Target, general stress protein CsbD: MSAGSARLTFTQKALRERWDDVKQQWSDQVSRDFEKNHLLPLDHQTSAAIRAMDKIAEVLHKIRQDCS

Starting nanobody, numbered sequentially along its chain: QVQLVESGGGSVQAGGSLRLSCAASGNTDSILYMGWFRQGPGKEREGVASIHPEYDVTYYTDSVKGRFTISQDNAKNTIYLQMNSLKPEDTAMYFCAGAHGSFFAGLEPEDYEYWGRGTQVTVSS

Modelled complex:
């Protein structure tokens, strides 16, 4: 895991924890719509971005080893 | 305190179908997400399908889209995986998993905290 993808992963986990805290005090139709329509798609695309960053880092690391 | 029990595995020929079931018991009020994972010989565990029960939002890994369907029966605390058009590369131990938490994309094994023992699916060519 690259340094950039590690930061994004940490931030993703932090957002999940913060939302759990918010839901303890705010659980109505508005908060559920926000989770479904905004947070779930964001989390899905964030996971895809993390995977892409790790693939690029892996490719670059292999290029460095092959050229050394 | 949570138990997940898979069933429905077995052997089929390529092109065949199987339906897996996962029954949840114990303190199931704490499970907000469920999903199916698989691990083939010598491979790492990978996500197959997940479901967010409240929103009925599902995610699938690309290799199973159009062939597999995850569904739920909330009255029985059970999820299902309908597997159609099975291929030899689908051969794996299939695991049911559950998670406590607010939200996530649902296909990363490290996000799940409760696991079943698995059920073997073998697809012969």
């Amino acid at each position: 895991m690259s340094a950039g993808s590690a930061r994004l992963t940490f931030t993703q986990k932090a957002l999940r924890e913060r939302w759990d805290d918010v839901k303890q005090q705010w659980s109505d139709q508005v908060s559920r719509d926000f989770e479904k329509n905004h947070l779930l798609p964001l989390d899905h695309q964030t996971s895809a971005a993390i995977r892409a960053m790790d693939k690029i880092a892996e490719v670059l690391h292999k290029i460095r080893q092959d050229c050394s | 305190q949570v138990q997940l029990v898979e069933s429905g595995g077995g052997s089929v020929q390529a092109g065949g179908s199987l339906r897996l079931s996962c029954a949840a018991s114990g303190n199931t009020d704490s499970i907000l997400y469920m999903g199916w994972f698989r691990q083939g010989p010598g491979k790492e565990r990978e996500g197959v399908a997940s479901i967010h029960p409240e929103y009925d939002v599902t995610y699938y890994t690309d290799s199973v889209k159009g062939r597999f369907t995850i569904s739920q029966d909330n009255a029985k605390n059970t999820i299902y995986l309908q597997m159609n058009s099975l291929k030899p590369e689908d051969t794996a131990m299939y695991f049911c998993a559950g998670a406590h938490g607010s939200f996530f994309a649902g296909l990363e094994p490290e996000d799940y905290e409760y696991w079943g023992r698995g059920t073997q699916v073998t697809v012969s060519s």

All structures here are computed, and every change in binding is a prediction rather than a measurement.

## Trial 1: CDR2 and CDR3

The nanobody receives Tyr55Met and Tyr59Phe in CDR2, and Phe103Ile and Phe104Pro in CDR3. Predicted binding is weaker than for the starting design. Three aromatic rings and both tyrosine hydroxyls are removed, but neither sequence has a reliable placement on the target, so contacts cannot explain the result. The starting design is retained.

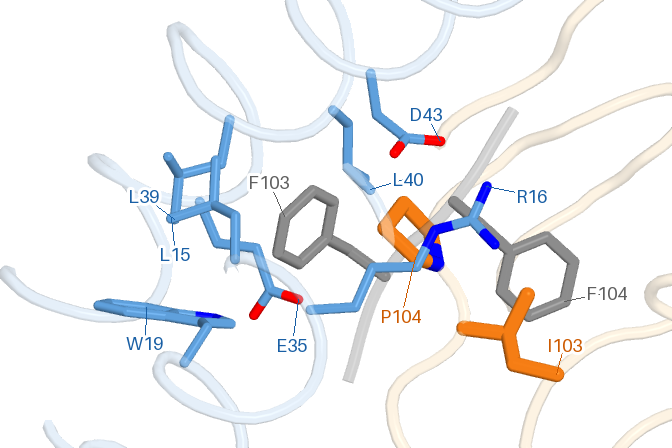
Phe103Ile and Phe104Pro with target Arg16, Trp19 and Leu40, showing old side chains in gray, new ones in orange and target residues in blue. Each close-up shows one of several predicted models, with close polar atoms joined by dashes; the text counts only contacts that most of the models share.

## Trial 2: positions 32 and 105

With Leu32Lys in CDR1 and Ala105Asp in CDR3, the nanobody is predicted to bind better. It now adopts a defined pose, in which its Asp105 forms a salt bridge with target Arg51, rests against His44 and Ser47, and makes a backbone hydrogen bond to Asp43. The salt bridge plausibly outweighs repulsion from that nearby aspartate. The nanobody's Lys32 has no consistent partner, though its contribution cannot be separated from that of Asp105. Both mutations are kept.

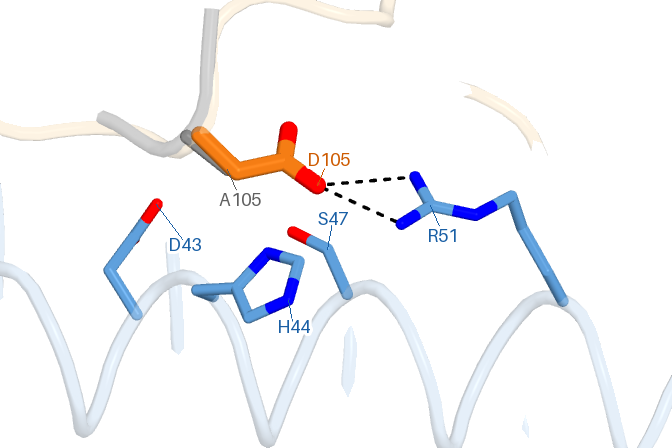
Ala105Asp with target Asp43, His44, Ser47 and Arg51.

## Trial 3: position 103

Phe103Pro, in CDR3, lowers predicted affinity relative to the best design so far. The phenylalanine lies across a largely hydrophobic helical patch formed by target Leu15, Arg16, Trp19, Glu35, Leu39, Leu40 and Asp43. Proline preserves only the backbone hydrogen bond to Arg16. The nanobody's Phe104 gains contact with target Asp43, apparently too little compensation, and Phe103 stays.

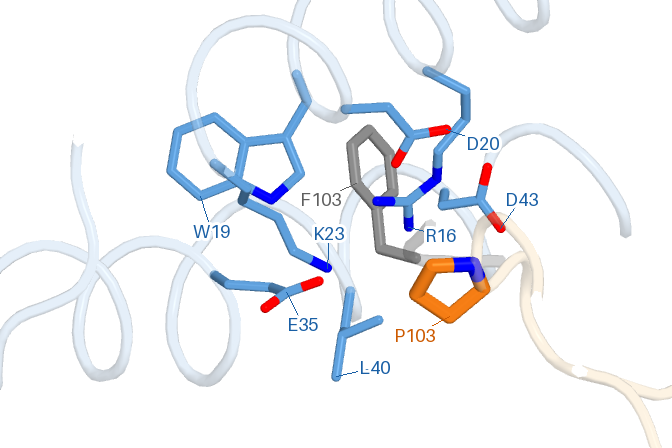
Phe103Pro with target Arg16, Trp19, Glu35 and Leu40.

## Trial 4: positions 102 and 103

The CDR3 pair Ser102Ile and Phe103Tyr ranks worse, and the pose becomes uncertain. Isoleucine cannot reproduce the serine's hydrogen bond to target Asp20, while tyrosine brings a hydroxyl to a ring that sat against target leucines and Trp19. Either could be responsible, and neither is adopted.

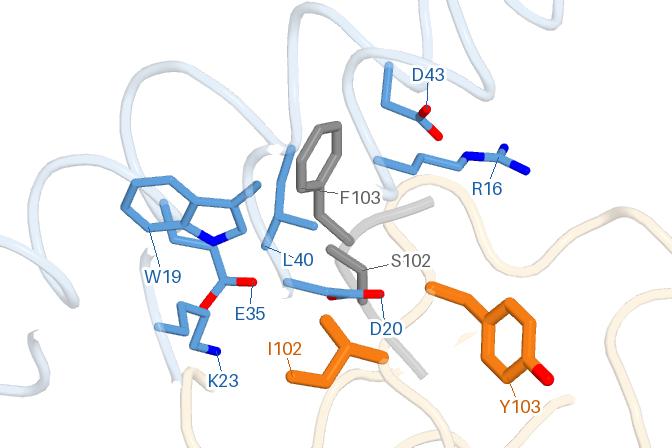
Phe103Tyr and Ser102Ile with target Arg16, Trp19, Asp20 and Leu40.

## Trial 5: position 59

For Tyr59Thr in CDR2, the predicted effect is negative. The tyrosine packs against target His44, and the variant has no dependable pose. Threonine is probably too short to replace that ring contact, and Tyr59 is retained.

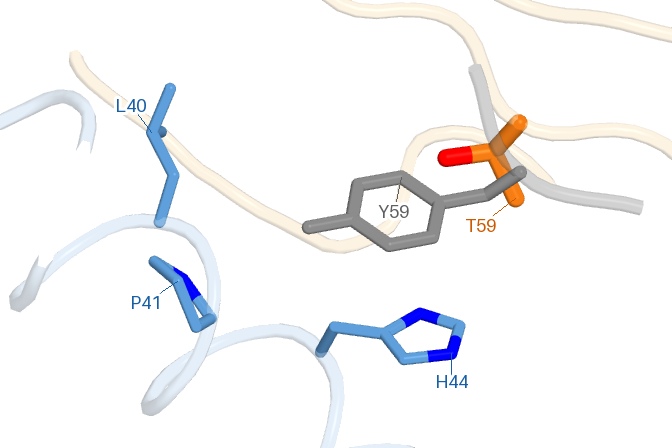
Tyr59Thr with target Leu40, Pro41 and His44.

## Trial 6: positions 105 and 107

Combining Asp105Leu and Leu107Gln in CDR3 weakens predicted binding and leaves the placement unresolved. Leucine cannot form the aspartate's salt bridge with target Arg51, whereas the nanobody's Leu107 only grazed that arginine. The lost charge is the likelier cause, although the pair does not isolate it. Both mutations are discarded.

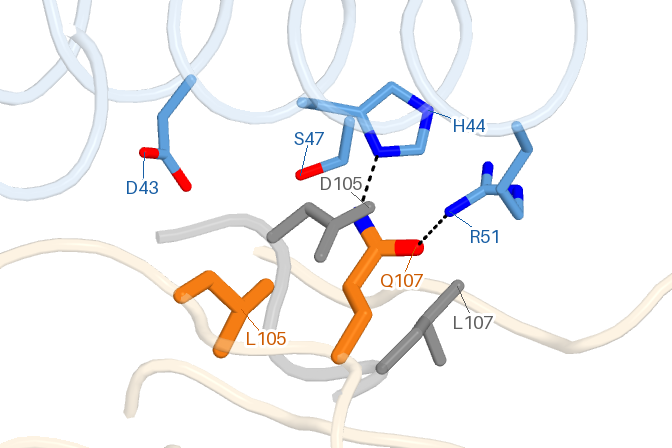
Asp105Leu and Leu107Gln with target Asp43, His44, Ser47 and Arg51.

## Trial 7: position 102

The Ser102Tyr variant is predicted to bind worse, with no clear pose. Tyrosine has a hydroxyl too, but holds it much farther from the backbone than the serine that hydrogen-bonds to target Asp20. Together with trial 4, this suggests little room for bulk at this CDR3 position. Serine stays.

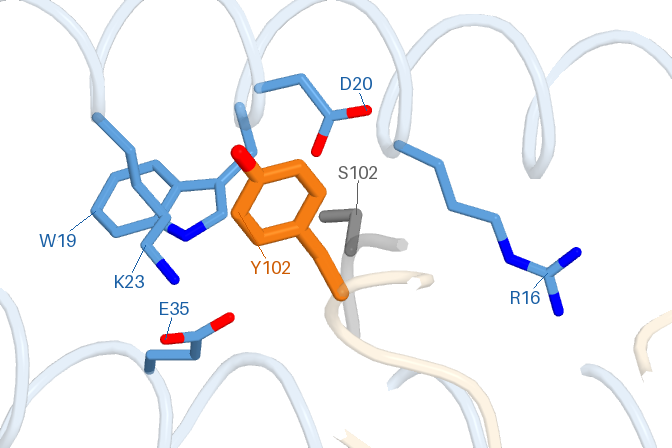
Ser102Tyr with target Arg16, Trp19, Asp20 and Lys23.

## Trial 8: positions 104 and 111

Phe104Glu and Asp111Trp, both in CDR3, give far lower predicted affinity. Both original residues engage target Arg16, the phenylalanine by packing and the aspartate through a salt bridge. Tryptophan removes that charge pairing, and the glutamate may be repelled by target Asp43. With no trustworthy pose these remain inferences, and the pair is dropped.

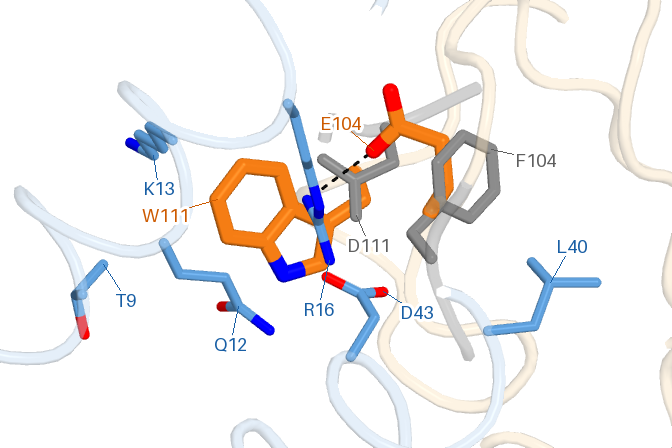
Asp111Trp and Phe104Glu with target Lys13, Arg16 and Asp43.

## Trial 9: positions 59 and 102

With Tyr59Phe in CDR2 and Ser102Asn in CDR3, predicted binding is weaker. The phenylalanine keeps the contact with target His44 and adds Leu40, and the nanobody's Tyr55 reaches target Arg32. However, the asparagine loses the hydrogen bond to target Asp20 and merely brushes Lys23 and Glu35, while the nanobody's Asp105 leaves target Ser47. The added packing apparently does not repay these losses, so neither mutation is kept.

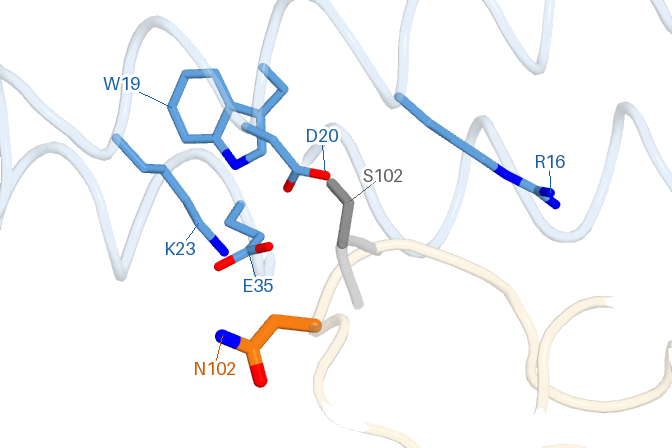
Ser102Asn with target Asp20, Lys23 and Glu35.

## Trial 10: position 104

Phe104Gly, in CDR3, has a positive predicted effect. The ring had packed against target Arg16, whereas glycine makes only glancing contact with Arg16, Leu40 and Asp43. The nanobody's Phe103 also loses target Leu15, and its Asp105 loses target Ser47. These contacts do not explain the gain, although glycine may relieve crowding or allow a more comfortable loop conformation. Gly104 joins the best design so far.

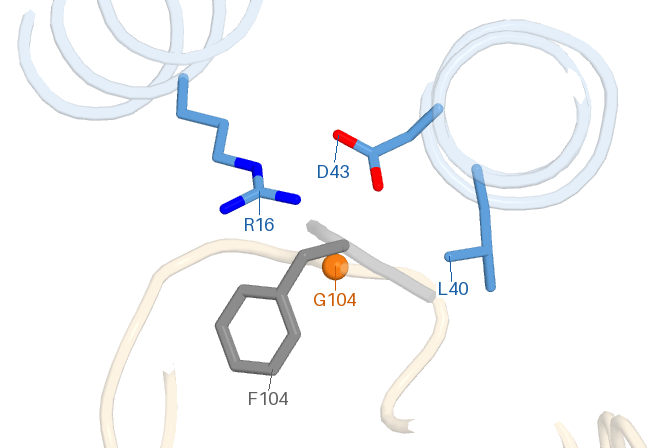
Phe104Gly with target Arg16, Leu40 and Asp43.

## Trial 11: CDR1 and CDR3

Asp29Ser in CDR1 is combined with Ala99Lys, Phe103Pro and Glu113Asp in CDR3, and predicted binding is much stronger. Of these nanobody positions, only 103 touches the target consistently. Proline gives up the phenylalanine's hydrophobic patch and backbone hydrogen bond, and lies against target Lys13 and Arg16 instead.

Other nanobody residues adjust. Tyr55 gains packing with target Leu40, and Tyr59 trades its packing on that leucine for a hydrogen bond to its backbone. Gly104 takes over from Asp105 the backbone hydrogen bond to target Asp43, and the two aspartates are no longer close, which plausibly relieves repulsion.

Phe103Pro alone ranked worse in trial 3, so its effect may depend on the adjacent Gly104, or the gain may come from the other mutations. All four are carried forward.

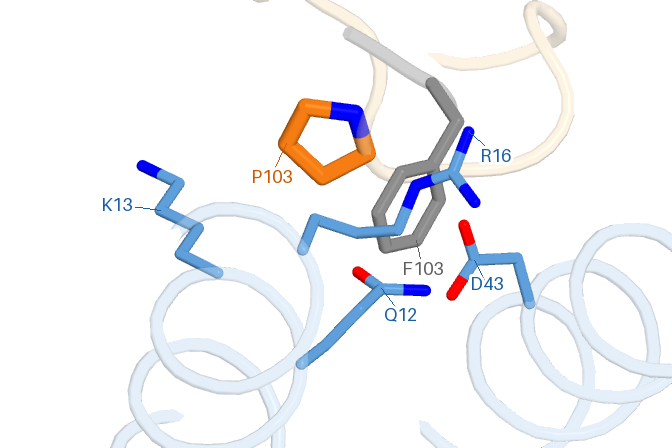
Phe103Pro with target Gln12, Lys13, Arg16 and Asp43, with the previous nanobody superimposed on the new pose.

## Trial 12: positions 32, 54, 105 and 107

A variant carrying Lys32Tyr, Glu54Lys, Asp105Phe and Leu107Ile is predicted to bind far worse than the best design so far. Its pose is undetermined. In CDR2, Glu54Lys reverses the charge that paired with target Arg32. In CDR3, phenylalanine can supply neither the aspartate's salt bridge to target Arg51 nor its hydrogen bond to His44, and Leu107Ile reshapes another contact with Arg51. Any relief from removing the CDR1 lysine near target Lys23 appears to be outweighed. The set is rejected.

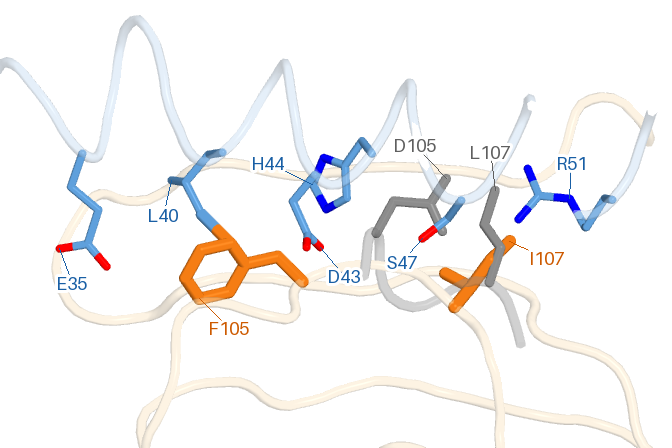
Asp105Phe and Leu107Ile with target His44, Ser47 and Arg51.

## Trial 13: position 55

Predicted affinity is much lower after Tyr55Arg in CDR2, and no convincing pose remains. The tyrosine packs against target Arg32, Glu35, Lys36 and Leu40, and hydrogen-bonds to Glu35. Arginine could in principle pair with that glutamate, but it lacks the aromatic ring and would bring positive charge beside Arg32 and Lys36. Tyr55 stays.

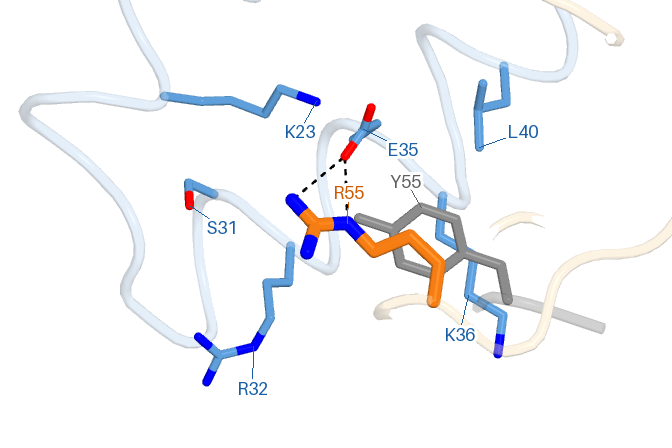
Tyr55Arg with target Arg32, Glu35, Lys36 and Leu40.

## Trial 14: positions 32, 54, 103 and 105

Together, Lys32Leu, Glu54Arg, Pro103Leu and Asp105Gly rank far worse. The pose shifts, and some contacts are gained. The nanobody's Leu103 packs against target Arg16, Trp19, Leu39 and Leu40, its Tyr33 reaches target Leu40, and its Ser102 hydrogen-bonds to target Lys23 and Glu35. Leu32 removes the like charge near target Lys23 but finds no stable partner.

Against this, the nanobody's Arg54 faces target Arg32 with a like charge in place of a salt bridge. Its Gly105 loses target His44, Ser47 and Arg51, only skimming Asp43, and its Leu107 also leaves Arg51. The charge pairs appear to be worth more than the new contacts, and none of the mutations is kept.

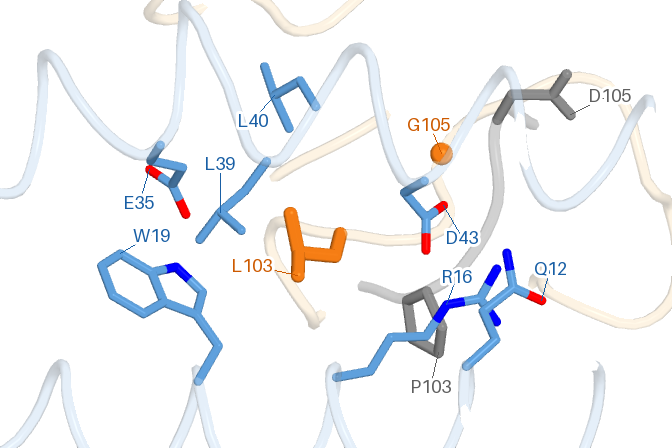
Pro103Leu and Asp105Gly with target Arg16, Trp19, Leu40 and Asp43.

## Trial 15: positions 32 and 105

Lys32Glu with Asp105Thr has a strongly negative predicted effect and gives no settled pose. A CDR1 glutamate might attract target Lys23, but the neutral threonine in CDR3 cannot maintain the salt bridge to target Arg51. That loss fits the earlier replacements of Asp105, although the glutamate may also contribute. The best design so far is unchanged.

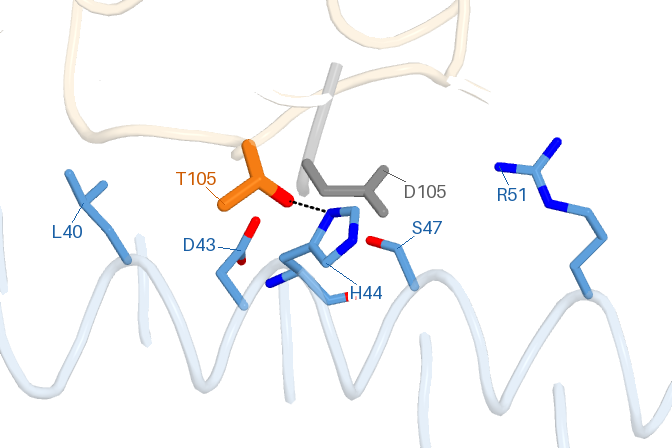
Asp105Thr with target His44, Ser47 and Arg51.

## Trial 16: positions 55 and 105

For Tyr55Lys and Asp105Ser, predicted binding is far weaker, and the nanobody cannot be placed with confidence. Lysine replaces the CDR2 ring with a positive charge near target Arg32 and Lys36, echoing trial 13. Serine can still hydrogen-bond but offers no charge to target Arg51. Both mutations plausibly contribute, and both are dropped.

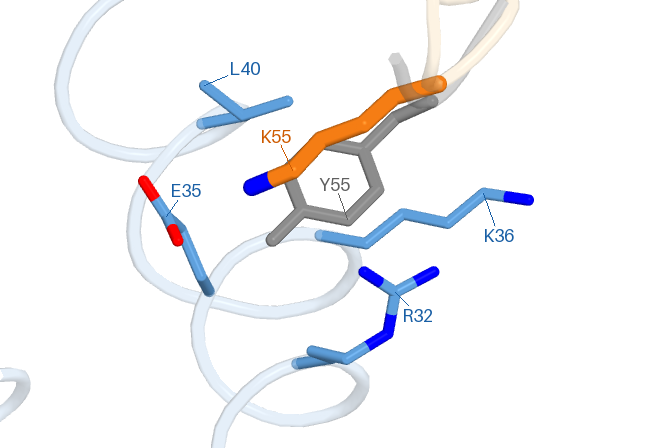
Tyr55Lys with target Arg32, Glu35, Lys36 and Leu40, with the variant superimposed on the earlier design's pose.

## Trial 17: positions 102 and 103

With Ser102Lys and Pro103Val in CDR3, the nanobody is predicted to bind much worse. The serine lightly touched target Arg16, Asp20 and Asp43, and the lysine only grazes Asp20, forming no salt bridge. Valine exchanges target Lys13 for Trp19, keeps Arg16 and adds a backbone hydrogen bond to it.

In the shifted pose, the nanobody's Gly101 makes a backbone hydrogen bond to target Lys23, and its Lys32 moves away from that lysine. Its Asp105 regains the backbone hydrogen bond to target Asp43, along with the close like charge, while its His52 and Val57 lose target Leu40. The CDR3 gains seem to come at the expense of CDR2 packing, and the pair is not adopted.

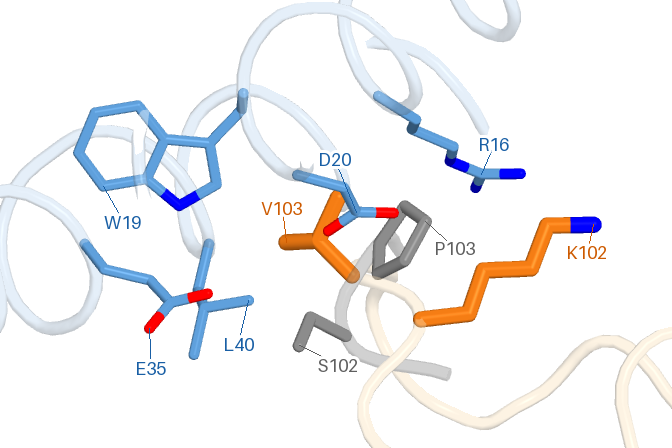
Pro103Val and Ser102Lys with target Arg16, Trp19 and Asp20, with the previous nanobody superimposed on the new pose.

## Final design

The best design overall comes from trial 11 and carries Asp29Ser, Leu32Lys, Ala99Lys, Phe103Pro, Phe104Gly, Ala105Asp and Glu113Asp. It is predicted to bind far better than the starting nanobody, with moderate confidence in the modelled interface.

Final sequence: QVQLVESGGGSVQAGGSLRLSCAASGNTSSIKYMGWFRQGPGKEREGVASIHPEYDVTYYTDSVKGRFTISQDNAKNTIYLQMNSLKPEDTAMYFCAGKHGSPGDGLEPEDYDYWGRGTQVTVSS

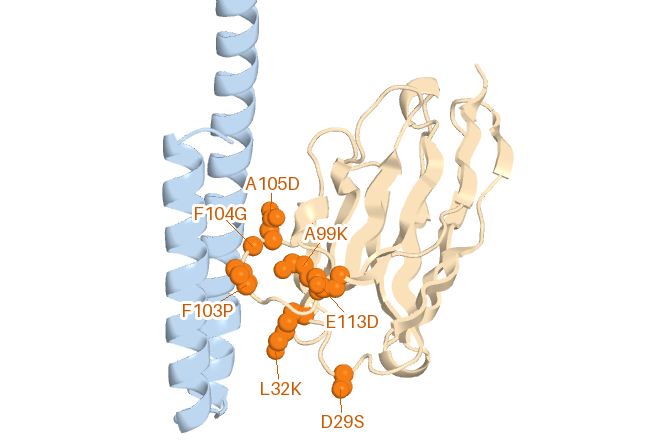
The final complex, with the target in pale blue, the nanobody in pale orange and side chains that differ from the start as orange spheres.

The predictions favor a binder that meets this helical surface with acidic side chains opposite its arginines and aromatic rings beside Leu40. In CDR3, Asp105 pairs with target Arg51 and hydrogen-bonds to His44, while the nanobody's Glu108 also pairs with Arg51 and its Leu107 packs against it. Every variant replacing Asp105 ranks worse, though always alongside other mutations.

In CDR2, Glu54 pairs with target Arg32, and Tyr55 spans target Arg32, Glu35, Lys36 and Leu40. The nanobody's His52 and Val57 also cover Leu40, while its Tyr59 bonds to that leucine's backbone and rests on target His44.

At the CDR3 tip, the predictions favor a small Ser102 and a Gly104 whose backbone can approach target Asp43. Pro103, against target Lys13 and Arg16, is supported only in combination with the other retained mutations. The changes to avoid are positive charge at nanobody positions 54 and 55, larger side chains at 102, loss of the ring at 59 and loss of the negative charge at 105.